User: How can a nanobody grip a largely nonpolar surface while also satisfying its exposed backbone groups? My target is the UPF0102 protein CT2262 from Chlorobaculum tepidum.

Target: MNAPQWLGAEGEKIAARHLAAKGYRIVARNYRFHRNEIDIIAFDGEALCFIEVKTRASLGKGHPAESVTRSKQKEIARAAAGYLASLDDPWITCRFDVIAVLALSIDERSIRKYEIEHIKAAFMVGDKG

Starting nanobody: EVQLVESGGGLVQPGGSLRLSCAASGFTSGYFQESWVRQAPGKGLEWIGRILLFDFTNYNPSLQSLVTISRDNSKNTLYLQMNSLRAEDTATYYCARTDFGPNAKAYWGQGTTVTVSS

Structure prediction before any mutation:
């Protein structure tokens, strides 16, 4: 519970820079739909990506993508559906990604060294087909 | 493999109503976005509308008052209800589902034909 708020915010900045460097077009950050939030929304070419950023400051813990609970996935999906419903483009494809930021060294309020992993299509949502 | 199969097309008189079905099978993931599209003879594709997870819907504004899209999740079936049909609604009607992933693609059904004529 008690990760400093600045750590998450720094991780999101790192993720946003990573996405921009990879040619993604970021269209929203911290998008809210009611009480549900998506950290980053960005296009990877034609695909609209709804991105959860997970930041950790420790080694030896489980994979960050493995910690996105079913409940959290539904929350992200609800916000994503709300965002997509506001668009006029009927042909947008979408996916749900996780960016894991592992802080290797921290100075006061800054992540000095980190590793980053971008897990494309990290989870699927919707009723079982 | 994965399939989308439309049904319910046929001949209907002007002013009539018709409900089309699109049964999905073989998908290992749930749906997020499913759409209806039509193509009148000799014309291009015309988007009708879509349904998103949690029952969000969007419609082509020119058709919004004439159509309703719904889904029965227990049957994995998408529906298109059309009312007050006119000759200009004669078309082949397709359903589509968008896949997920880094190389997302759309899946299309074979279509079902609706003819509105006296």

Reply: It needs to combine hydrophobic packing with well-placed hydrogen bonds. Initially, its CDR2 loop covers the target helix around Ala81, its framework meets target Pro90 and Trp91, and CDR1 and CDR3 reach the target strand around Cys94. Every structure and binding effect described here is computed, not measured. Numbering is sequential along each chain and follows no antibody scheme.

User: What do Tyr31→Asp and Gln33→Ala do in CDR1?

Reply: This variant is disfavored by the calculation against the reference, meaning the best design so far. Originally, Tyr31 grazes target Gly126 and Asp127, and Gln33 grazes target Pro90 and Ile92. The variant has no reliable placement, so contacts cannot explain the result.

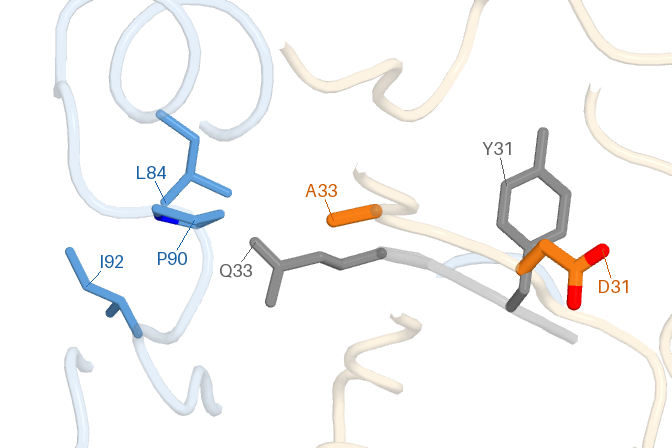
Tyr31→Asp and Gln33→Ala, with old side chains in gray, new ones in orange, and target Leu84, Pro90 and Ile92 in blue. Only one of the repeated predictions is pictured each time, with dashes for its possible hydrogen bonds; a bond that most other predictions lack is treated as absent in the text.

User: And Leu52→Trp in CDR2 with Pro102→Gln in CDR3?

Reply: The modelled interaction gets weaker. Leu52 rests against target Leu84 and Ala85, and Pro102 against target Ala121. Tryptophan may be too bulky beside the helix, but the new arrangement is uncertain and either edit could be responsible.

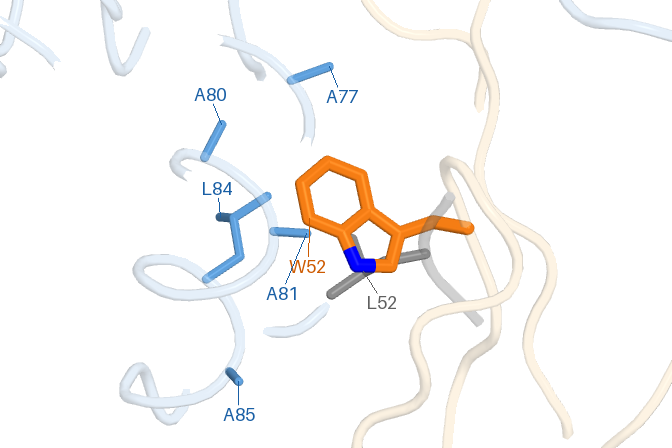
Leu52→Trp beside target Ala81, Leu84 and Ala85.

User: What about Ser29→Leu in CDR1 with Pro102→Ile?

Reply: The predicted effect is negative. Ser29 lightly brushes target Met124, Asp127 and Gly129, while Pro102 meets target Ala121. Where their replacements sit is unresolved, leaving the cause open.

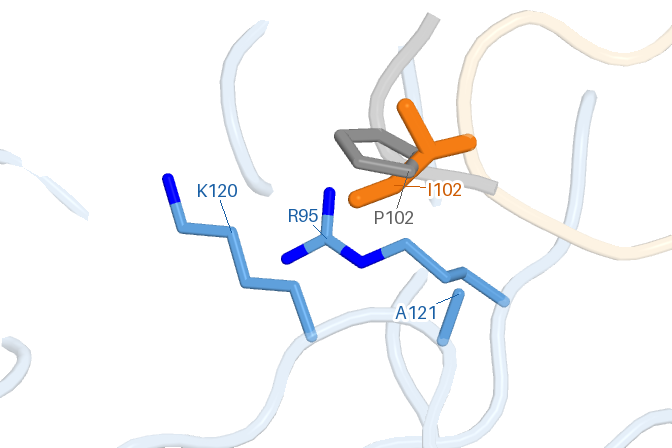
Pro102→Ile near target Arg95, Lys120 and Ala121.

User: How does Gly30→Asp in CDR1 fare with Phe56→Ile in CDR2?

Reply: The pair is predicted to destabilize the complex. Gly30 shares a backbone hydrogen bond with target Asp127, and Phe56 covers target Phe33, Ala81, Gly82 and Ala85. Two nearby aspartates might repel, though no dependable structure supports that inference.

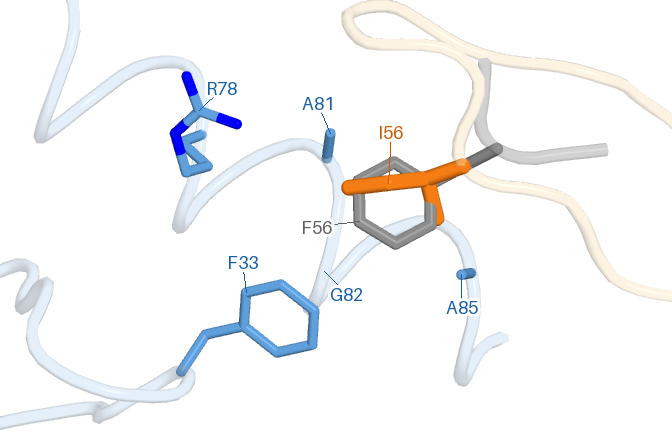
Phe56→Ile with target Phe33, Ala81, Gly82 and Ala85.

User: What does Thr98→Ile do in CDR3?

Reply: The modelled interaction gets much stronger, and this variant becomes the reference. Threonine contacts target Thr93, whereas isoleucine also reaches target Trp91. Replacing a hydroxyl with more hydrocarbon plausibly suits that broad indole ring. Elsewhere, binder Gly101 gains a backbone hydrogen bond with target Cys94, while binder Leu53 leaves target Val125.

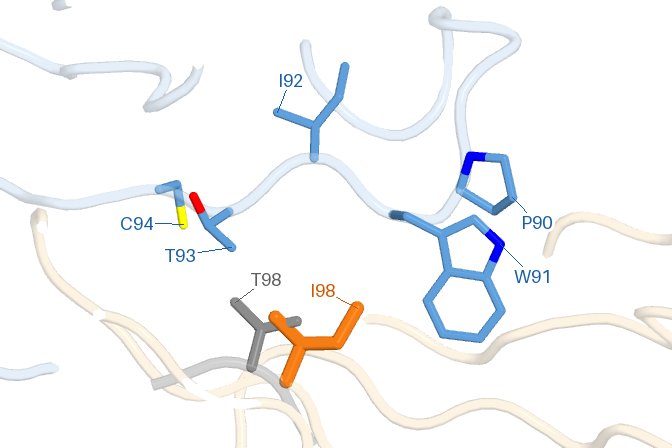
Thr98→Ile beside target Trp91, Thr93 and Cys94.

User: From that reference, what about Pro102→Tyr?

Reply: The predicted effect is about neutral, so proline stays. Proline only skims target Arg95, while tyrosine lies against it and target Lys120. Binder Tyr31 also gains packing, but binder Phe32 loses target Ala81, Leu84 and Cys94, so the changes may cancel.

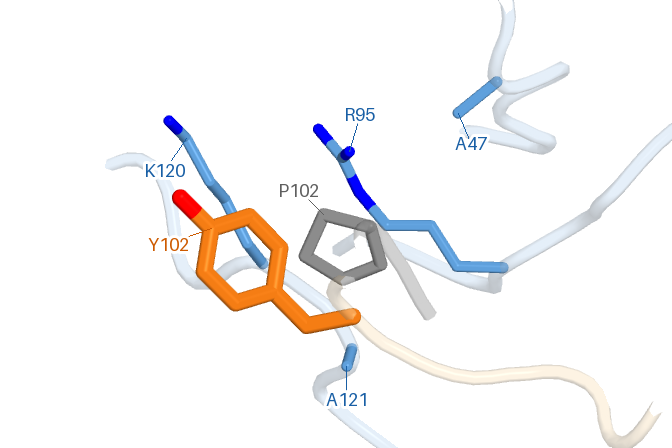
Pro102→Tyr near target Arg95, Lys120 and Ala121.

User: And Gly30→Asn with Leu53→Pro in CDR2?

Reply: The calculation disfavors them. Gly30 is only loosely in contact in this reference, and Asn30 adds a hydrogen bond to the backbone of target Val125. Position 53 trades target Gly126 and Asp127 for Val125. However, binder Phe32 loses target Ala81, Phe96 and Val125, which may outweigh the gains.

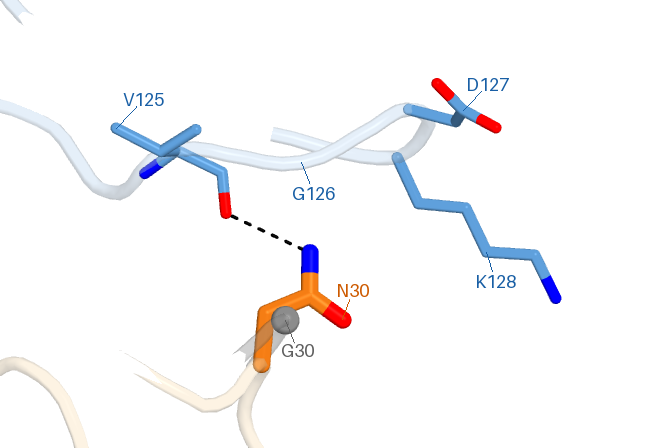
Gly30→Asn beside the target loop from Val125 to Lys128.

User: What if Gly30→Asn comes with Gly101→Lys in CDR3?

Reply: The modelled interaction weakens. Asn30 packs against target Gly126 and Lys128 and hydrogen-bonds to the former's backbone. Yet Lys101 lacks glycine's backbone bond to target Cys94, and binder Phe32 again loses packing. A side chain at 101 may hinder close approach to the strand, although that edit is not isolated.

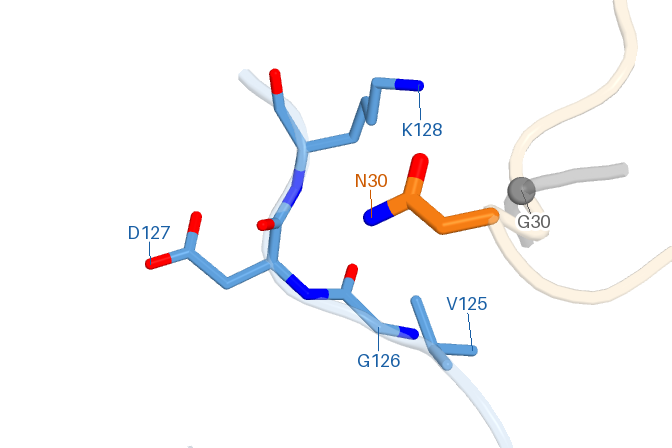
Gly30→Asn with target Val125, Gly126, Asp127 and Lys128.

User: How about Phe32→Tyr in CDR1 with Pro102→Ile?

Reply: Together they are predicted to stabilize the complex, and both are carried forward. Phe32 nestles among target Ala80, Ala81, Leu84, Cys94, Phe96 and Val125, but Tyr32 keeps no consistent contact. Instead, binder Tyr31 moves in and hydrogen-bonds to the backbone of target Ala77 and Ala81. Ile102 leans on target Arg95 and Ala121, where proline made little contact. Either the CDR1 rearrangement or the added packing could account for the gain.

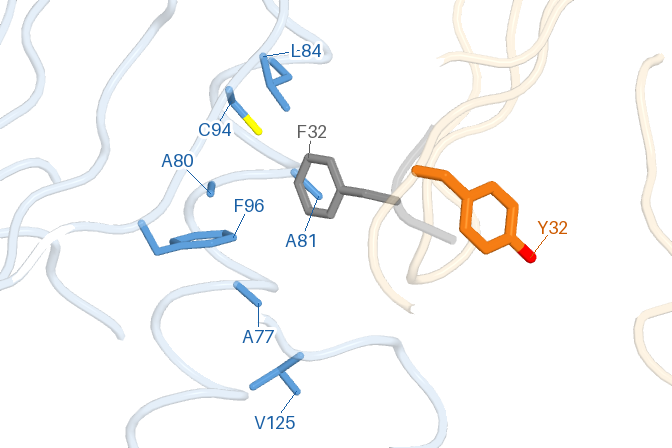
Phe32→Tyr with target Ala81, Leu84, Cys94 and Phe96.

User: What does Ser29→Ile do?

Reply: Its predicted effect is strongly negative. Serine scarcely reaches target Met124, and the isoleucine variant finds no trustworthy placement, so contacts offer no explanation. Since leucine here also appears in a disfavored variant, bulky nonpolar groups may disturb the shape of CDR1.

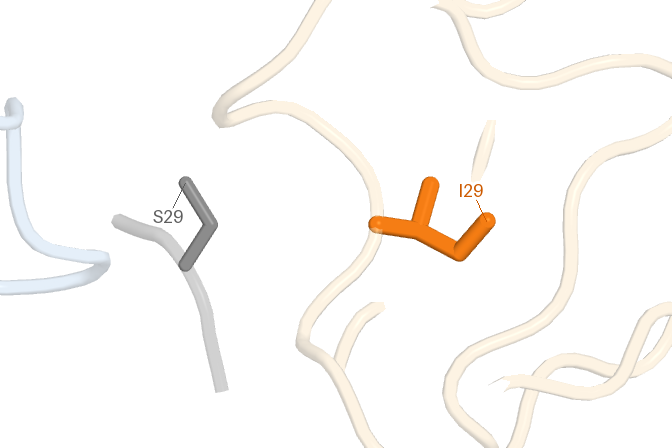
Ser29→Ile, with the old binder laid onto the new pose and no target residue near enough to draw.

User: And Gly30→Ile with Gly101→Leu?

Reply: The modelled interaction gets far weaker. Both glycines make backbone hydrogen bonds, Gly30 with target Gly126 and Gly101 with target Cys94. Large side chains might obstruct these close approaches, but the variant's geometry is too uncertain to tell.

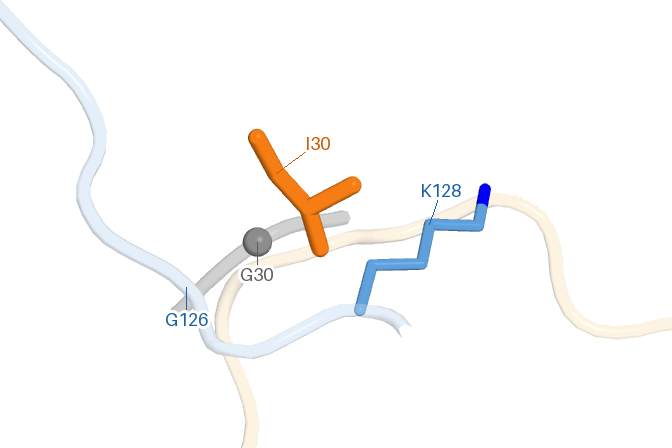
Gly30→Ile near target Gly126 and Lys128.

User: What happens with Ile102→Gln?

Reply: Predicted stability is essentially unchanged, and isoleucine stays. Its packing against target Arg95 and Ala121 gives way to glancing contact with target Lys120 and Ala121. Binder Tyr31 swaps its helix hydrogen bonds for one with target Met124. Close packing at 102 therefore seems dispensable.

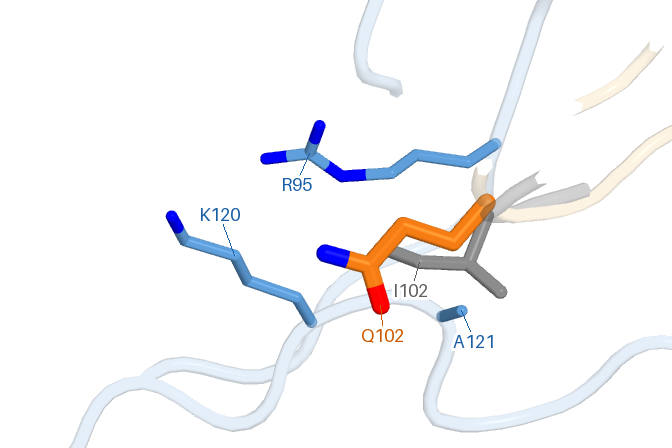
Ile102→Gln beside target Arg95, Lys120 and Ala121.

User: What about Asn58→Tyr in CDR2 with Phe100→Met in CDR3?

Reply: This variant is disfavored by the calculation. Tyr58 keeps asparagine's contact with target Ala85 and adds Leu84. Met100 keeps phenylalanine's contacts with target Thr93 and Cys94 but exchanges Leu84 for Arg95. The nanobody shifts, and its Tyr31 loses the helix hydrogen bonds, which may be the real cost.

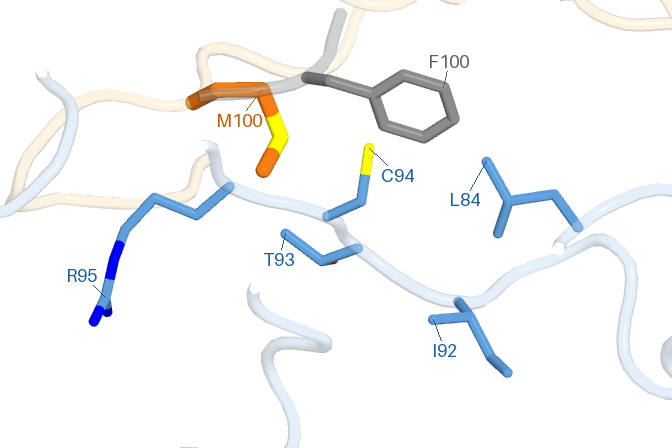
Phe100→Met with target Leu84, Thr93, Cys94 and Arg95.

User: And Phe56→Ile with Ile98→Leu?

Reply: The predicted effect is positive, making this the reference. Ile56 retains target Phe33 and Ala81 but gives up Gly82 and Ala85. Leu98 meets target Trp91 and Thr93, whereas Ile98 in the preceding reference packs against Trp91 alone. Leucine's different branching may fit better, though neither edit can be credited separately.

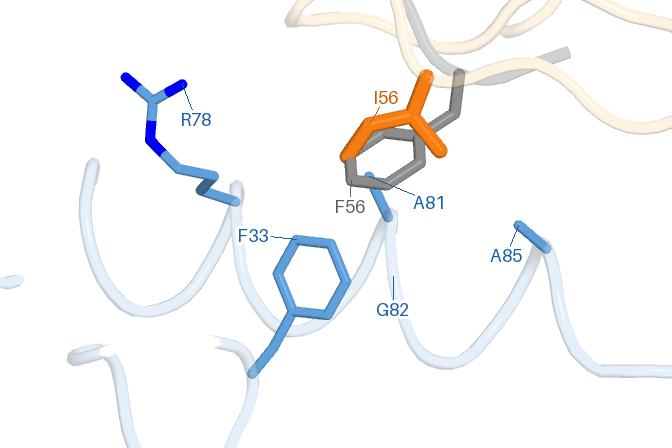
Phe56→Ile near target Phe33, Ala81, Gly82 and Ala85.

User: Which design is best overall?

Reply: This latest reference, which the calculation favors far above the start and places with confidence. It carries Phe32→Tyr, Phe56→Ile, Thr98→Leu and Pro102→Ile.

Final nanobody: EVQLVESGGGLVQPGGSLRLSCAASGFTSGYYQESWVRQAPGKGLEWIGRILLFDITNYNPSLQSLVTISRDNSKNTLYLQMNSLRAEDTATYYCARLDFGINAKAYWGQGTTVTVSS

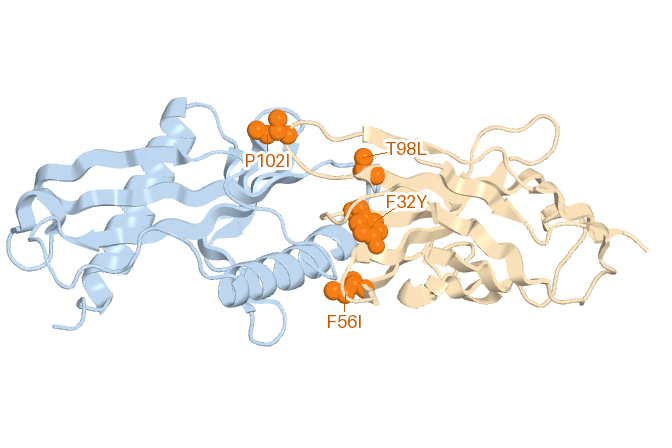
The whole final complex, with the target pale blue, the binder pale orange, and side chains that differ from the start as orange spheres.

User: So what does this target want from a binder?

Reply: The predictions favor nonpolar cover for target Pro90 and Trp91, supplied by binder Val37, Trp47, Trp108 and an aliphatic residue at 98, the site of the clearest single gain. Binder Leu52, Phe54 and Ile56 provide hydrophobic packing along the helix, and binder Phe100 bridges helix and strand. Hydrogen bonds to the target backbone come from binder Tyr31, Gln33, Arg50, Asn58 and Gly101, while position 102 tolerates varied side chains.

The predictions argue against bulk at binder position 29. They also favor keeping glycine at 30 and 101, though that evidence comes only from paired edits. Such evidence needs care, since isoleucine at 56 and isoleucine at 102 each appear in both a disfavored and a favored variant.